# An antibody Fv against the N-terminal loop of HrpF

A serine in the N-terminal loop of the HrpF protein sits amid the hydrogen bonds of this site, offering both its backbone and its side chain to an antibody Fv. All structures and binding outcomes here come from computation, not measurement.

The target sequence is: MSIAQISLPKGVGPHAEKLFDAITQASNADELNRAGGKAEGFVLGLESTKAIKSQVAESLYVAYDDAASQRAAELA

The starting design is: VH: QVQLVQSGAEVKKPGASVKVSCKAFGYTFTRYAIHWVRQAPGQGLEWVGWIIANNGKTNYAQKFQGRVTMTRDTSISTAYMELSRLRSDDTAVYYCARYTNWIQYLGIWGQGTMVTVSS VL: DIQMTQSPSSVSASVGDRVTIACRASESDGYAVNWYQQRPGKAPQLLIYADDTLQSGVPSRFSGSGSGTDFTLTINSLQPEDFATYYCQQYHDNIVTFGGGTKLEIK

Modelled complex:
Amino acid sequence: MSIAQISLPKGVGPHAEKLFDAITQASNADELNRAGGKAEGFVLGLESTKAIKSQVAESLYVAYDDAASQRAAELA
Amino acid sequence: QVQLVQSGAEVKKPGASVKVSCKAFGYTFTRYAIHWVRQAPGQGLEWVGWIIANNGKTNYAQKFQGRVTMTRDTSISTAYMELSRLRSDDTAVYYCARYTNWIQYLGIWGQGTMVTVSS
Amino acid sequence: DIQMTQSPSSVSASVGDRVTIACRASESDGYAVNWYQQRPGKAPQLLIYADDTLQSGVPSRFSGSGSGTDFTLTINSLQPEDFATYYCQQYHDNIVTFGGGTKLEIK
Repeated sequence: MSIAQISLPKGVGPHAEKLFDAITQASNADELNRAGGKAEGFVLGLESTKAIKSQVAESLYVAYDDAASQRAAELA
Repeated sequence: QVQLVQSGAEVKKPGASVKVSCKAFGYTFTRYAIHWVRQAPGQGLEWVGWIIANNGKTNYAQKFQGRVTMTRDTSISTAYMELSRLRSDDTAVYYCARYTNWIQYLGIWGQGTMVTVSS
Repeated sequence: DIQMTQSPSSVSASVGDRVTIACRASESDGYAVNWYQQRPGKAPQLLIYADDTLQSGVPSRFSGSGSGTDFTLTINSLQPEDFATYYCQQYHDNIVTFGGGTKLEIK
């Protein structure tokens, strides 16, 4: 799954991708939970400051949640 | 080398459909989205929509909702755009372009496909 | 709903001139502006991304600037190959919006 197609403000894209990669490359459940929490906080921060609209925030939440669920299954 | 190669020119009658193909070379097709952009003769660029190559999810410009369908075949690294119920004002060059990850620009463009809609 | 308004719609200039092309977003949304060059009969090519970063291989006579709602493309010392149409673009709310284009013609 790729996050790159989601429209993001200037300079945000590289950070969003780094958080996505931390989820997909997590080595164990503790790393995965930490990476997932950072990604959720990131989206909350963008939405709560109105840097992104709710539809974009939902796209990010779905992308991060799907990546986390897939990685959890791989680690199990 | 990275490139997008499109199908050849089409001549269609009003009311027909057209399906344009866009074959990707030199990169992992499923890691990127493909955008479609058209340009009527003498006019500017008009975005039609995008498709995520990996999962097939699409987003269409409101003007084209209900008339456009974007698909892909990952086994041959090819994206498709089908436009139905053609009108004369659909006459345009149709481009596919690869959306570049995280920097968010259209960095690689196909050569374009001329679609002519005439009686 | 962001609209990108380019001005002028066309400009005539001579080789060696400095030309500035403006692009105005209907509101400040924090999204980057990209610039494309399209030569007659060819596909568009990326020229500048992220407001002011030149794509690899683009001559240094091109520059981008701006913030908020007002963005510009400047061409210093025009060359014969620069006579083309230029488009600004944003990708916001998962949709692409292009400016109307600026045609740069030889005087």

Binder residues are marked VH or VL, and numbering runs sequentially along each chain rather than following an antibody scheme.

## Along the target's N-terminal loop

What does VH N54F/VL A32G do to the starting design?

It brings a predicted loss. VH N54 in CDR-H2 only grazes target M1, while VL A32 in CDR-L1 rests against target K10. The variant cannot be placed reliably, and either the added ring or the missing methyl group could be responsible.

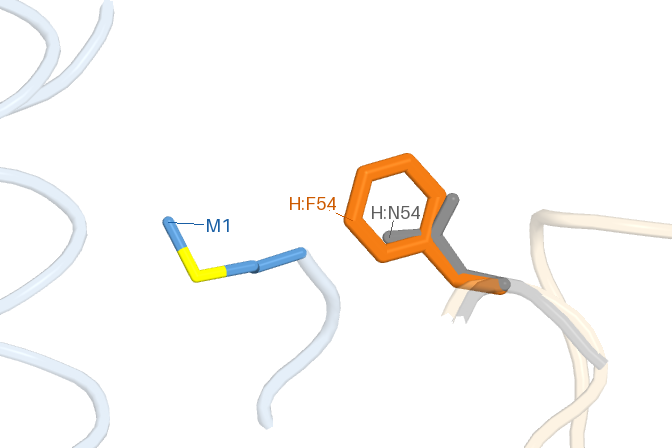
VH N54F is overlaid on the earlier pose near target M1, with the old side chain gray, the new one orange and the target blue. Only one of the repeated predictions is pictured each time, with dashes for its possible hydrogen bonds; a bond that most other predictions lack is treated as absent in the text.

How does VH I52D fare?

It is predicted to bind worse than the start. The CDR-H2 isoleucine lies against target Q5, and the change swaps that nonpolar contact for a charged group. With no dependable pose for the variant, the cause of the loss stays uncertain.

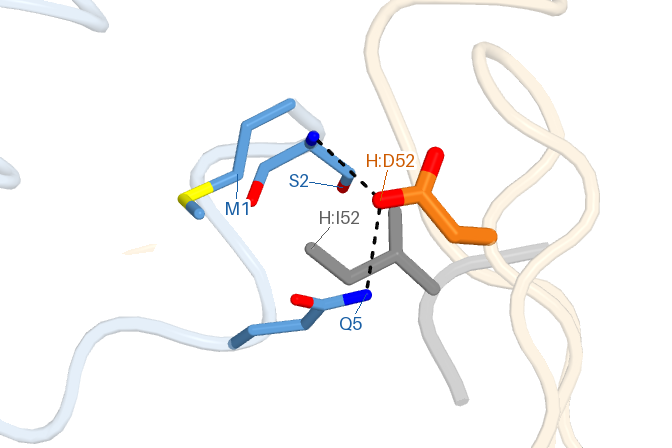
VH I52D is shown with target M1, S2 and Q5.

What comes of VH R31F/VL N94L?

This step is a predicted loss against the start. VH R31 in CDR-H1 just brushes target S2, whereas VL N94 in CDR-L3 hydrogen-bonds to the backbone and side chain of target S7. Leucine's side chain cannot form such bonds, a plausible cost, but the new pose is uncertain and neither change is tested alone.

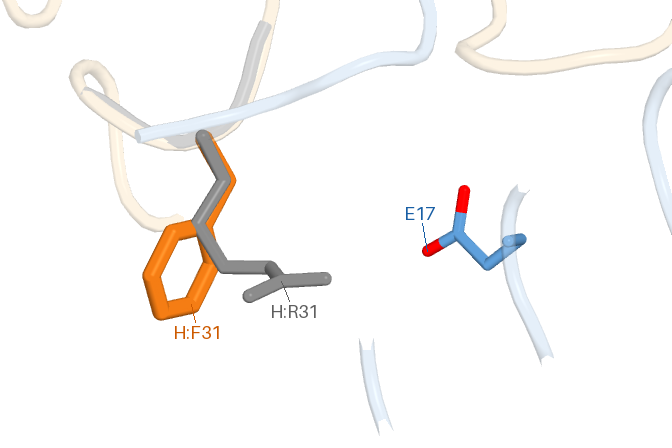
VH R31F is overlaid on the earlier pose with target E17.

What happens with VL G30L?

The variant is predicted to bind worse, so the start remains the best design so far. This CDR-L1 glycine bonds backbone to backbone with target K10. No reliable pose emerges with leucine, perhaps because the loop needs a shape that glycine adopts more easily.

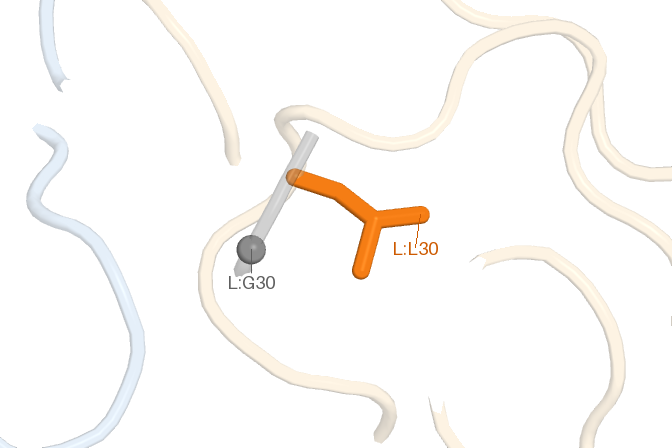
VL G30L is overlaid on the earlier pose, with no target residue close enough to draw.

What does VL H92Y bring?

It brings a predicted gain and is carried forward. The CDR-L3 histidine skims target S7, and tyrosine keeps that contact while just reaching target K53. The larger ring may cover this edge better, though such light contacts explain little.

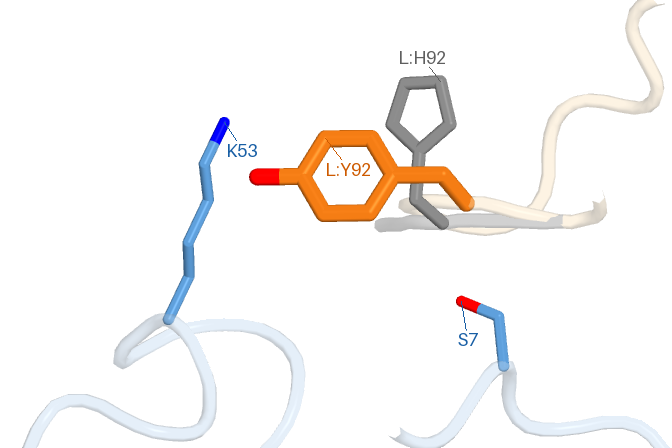
VL H92Y is shown with target S7 and K53.

## Around target Q5 and S7

How does VH Y99F compare with the best design so far?

It is predicted to bind far better and is kept. Both rings sit against target Q5 from CDR-H3, and elsewhere VH W102 loses a hydrogen bond to target E17, so the contacts do not explain the gain. One possibility is that the tyrosine hydroxyl gives up water here without finding a good partner.

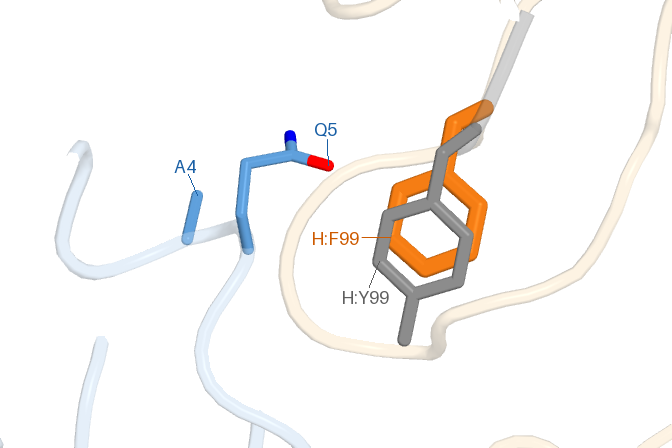
VH Y99F is shown with target A4 and Q5.

What follows from VL Y31L/A32T?

A large predicted loss follows, and the pair is dropped. In CDR-L1, VL Y31 lies along target S7, L8 and P9 and hydrogen-bonds to that serine's backbone, while VL A32 meets target K10. The variant has no trustworthy pose. Leucine lacks the flat ring and hydroxyl, and threonine adds branching, so either could disturb the fit.

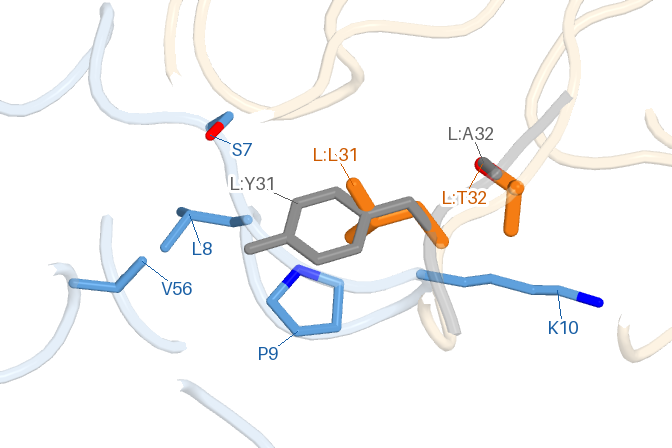
VL Y31L/A32T is overlaid on the earlier pose with target S7, L8, P9, K10 and V56.

What is the effect of VH A33Y?

The design is predicted to bind far worse. This small CDR-H1 alanine nestles against target Q5, and with tyrosine the complex cannot be modelled reliably. The likely reason is too little room for a ring.

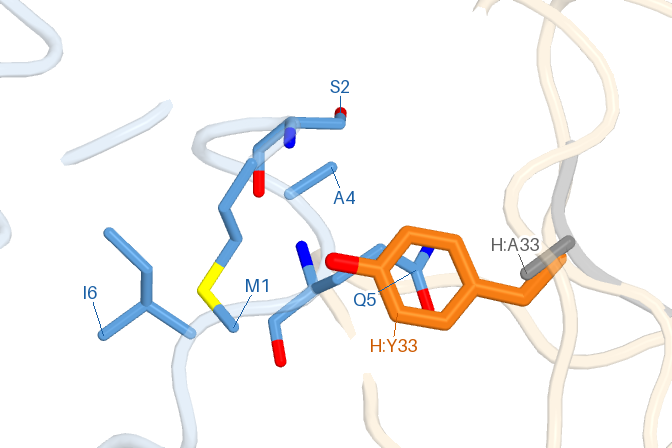
VH A33Y is overlaid on the earlier pose with target M1, S2, A4, Q5 and I6.

And what of VH A33S?

Predicted binding is about the same, and alanine stays. Serine replaces the nonpolar contact with a hydrogen bond to target Q5, which may only repay the cost of taking its hydroxyl out of water. Read alongside the tyrosine result, this suggests that size matters more here than polarity.

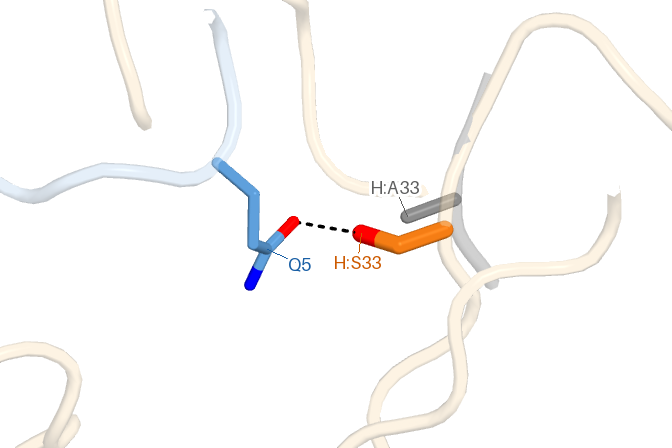
VH A33S is shown with target Q5.

## CDR-H3 and the VL side of the site

How does VH W102I turn out?

It gives a predicted loss, so tryptophan stays. From CDR-H3, the indole spreads across target I3, A4, G13, A16, E17 and F20, all in helices. Isoleucine reaches only target P14 and E17 and is probably too small to span this surface, despite being hydrophobic.

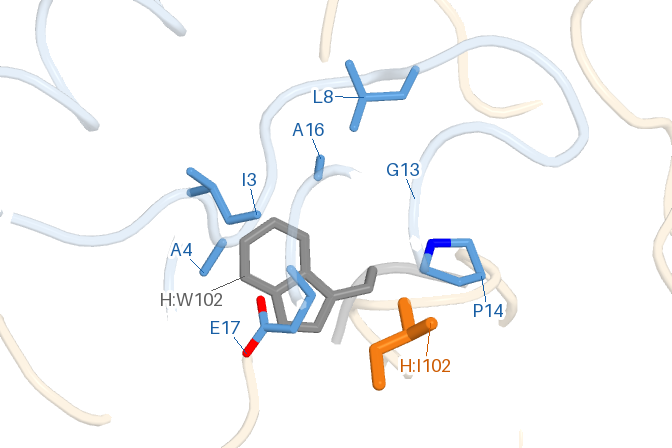
VH W102I is shown with target I3, A4, L8, G13, P14, A16 and E17.

What does VH N101D/VL D51L do?

The pair is predicted to bind far worse than the best design so far. VH N101 in CDR-H3 leans on target A4, but aspartate holds no lasting contact. In CDR-L2, leucine still touches target K10 but loses the salt bridge made by VL D51. Either loss could matter, and this step cannot separate them.

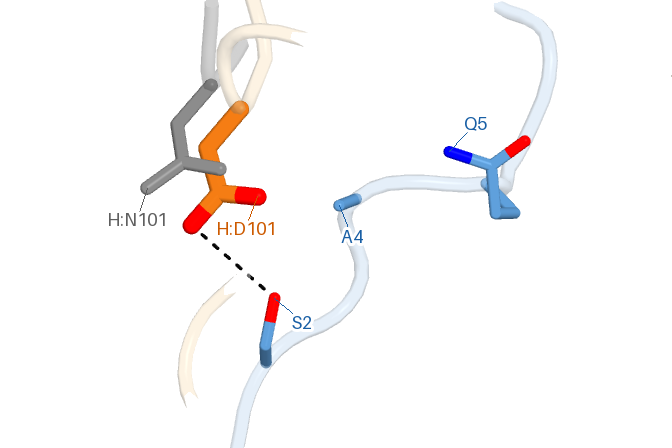
VH N101D is shown with target S2, A4 and Q5.

Where does VH Q104L/VL G30I lead?

It leads to a large predicted loss and is set aside. VH Q104 in CDR-H3 hydrogen-bonds to the backbone of target A4, I6 and L8, and VL G30 to that of target K10. The variant's placement is unresolved. Leucine has no amide to offer an exposed backbone, but replacing this glycine has already been unfavorable alone, so both changes may contribute.

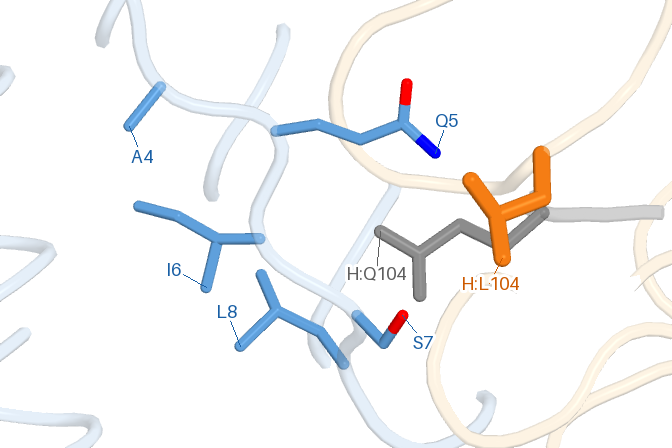
VH Q104L is shown with target A4, Q5, I6, S7 and L8.

How does VL Y31R fare?

It is predicted to bind far worse, and tyrosine stays. No convincing pose replaces the tyrosine's contacts with target S7, L8 and P9. Arginine can donate hydrogen bonds, but its flexible, charged side chain probably substitutes poorly for a flat ring, which the earlier leucine also lacks.

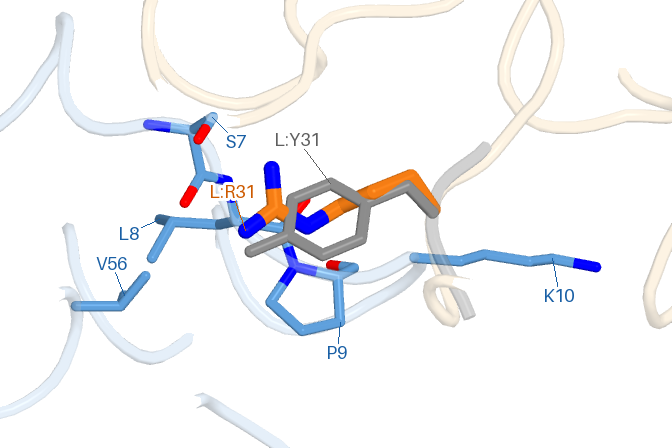
VL Y31R is overlaid on the earlier pose with target S7, L8, P9, K10 and V56.

## VH beside target S2 and Q5

What happens with VH I52D/VL D29N?

The result is a predicted gain, and both changes are carried forward. Where isoleucine rests against target S2 and Q5, aspartate hydrogen-bonds to the serine's backbone and side chain. VL position 29 in CDR-L1 has no stable target contact before or after.

The new bonds look favorable, yet VH I52D alone is a predicted loss in the starting design. The difference could come from VL D29N, which offsets the added negative charge, or from the VH Y99F and VL H92Y now present. Neither new change can take the credit alone.

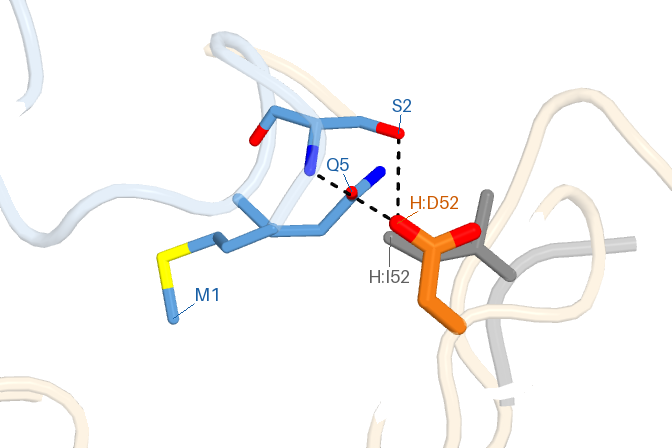
VH I52D is shown with target M1, S2 and Q5.

What comes of VH F99Y?

Restoring tyrosine causes a large predicted loss, so phenylalanine stays. Tyrosine touches target A4 as well as Q5, VH W50 shifts from target M1 to Q5, and VH Q104 gains contact with target L8. Meanwhile, VH D52 and VH W102 lose their hydrogen bonds to the backbone of target S2 and A4, respectively. The hydroxyl seems to unsettle its surroundings, and the predictions prefer phenylalanine in both backgrounds tried.

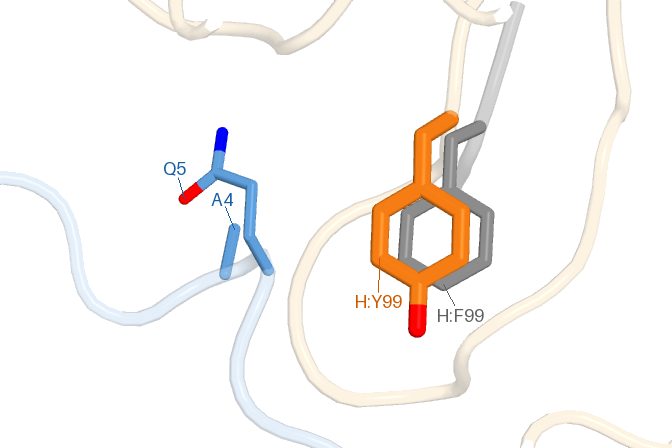
VH F99Y is shown with target A4 and Q5.

## The whole interface

Which design is best overall?

It carries VH I52D/Y99F and VL D29N/H92Y, has a confidently modelled interface, and is predicted to bind far better than the start.

Its sequence is: VH: QVQLVQSGAEVKKPGASVKVSCKAFGYTFTRYAIHWVRQAPGQGLEWVGWIDANNGKTNYAQKFQGRVTMTRDTSISTAYMELSRLRSDDTAVYYCARFTNWIQYLGIWGQGTMVTVSS VL: DIQMTQSPSSVSASVGDRVTIACRASESNGYAVNWYQQRPGKAPQLLIYADDTLQSGVPSRFSGSGSGTDFTLTINSLQPEDFATYYCQQYYDNIVTFGGGTKLEIK

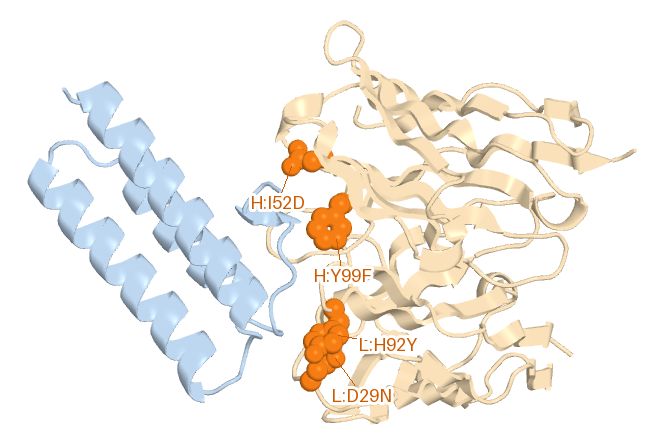
The final complex shows the target in pale blue and the binder in pale orange, with side chains that differ from the start as orange spheres.

What does this target want from a binder?

The predictions favor aromatic side chains at the main packing sites: phenylalanine at VH 99 against target Q5, tryptophan at VH 102 across the helical surface, and tyrosine at VL 31 along target S7 to P9. They also prefer tyrosine at VL 92, alanine or serine at VH 33, and glycine at VL 30.

In the favored design, polar partners line the target's loop. VH Q104 bonds to its backbone, VL N94 to target S7, and VL D51 pairs with target K10, though each is changed only alongside another residue. VL Y91 and D93 add bonds that no step tests. Aspartate at VH 52 suits target S2, but is favored only in company with the other retained changes.

The predictions argue against a hydroxyl on the VH 99 ring, bulk at VH 33 or VL 30, and giving up the rings at VL 31 or VH 102. More tentatively, they disfavor replacing the loop's polar partners with leucine.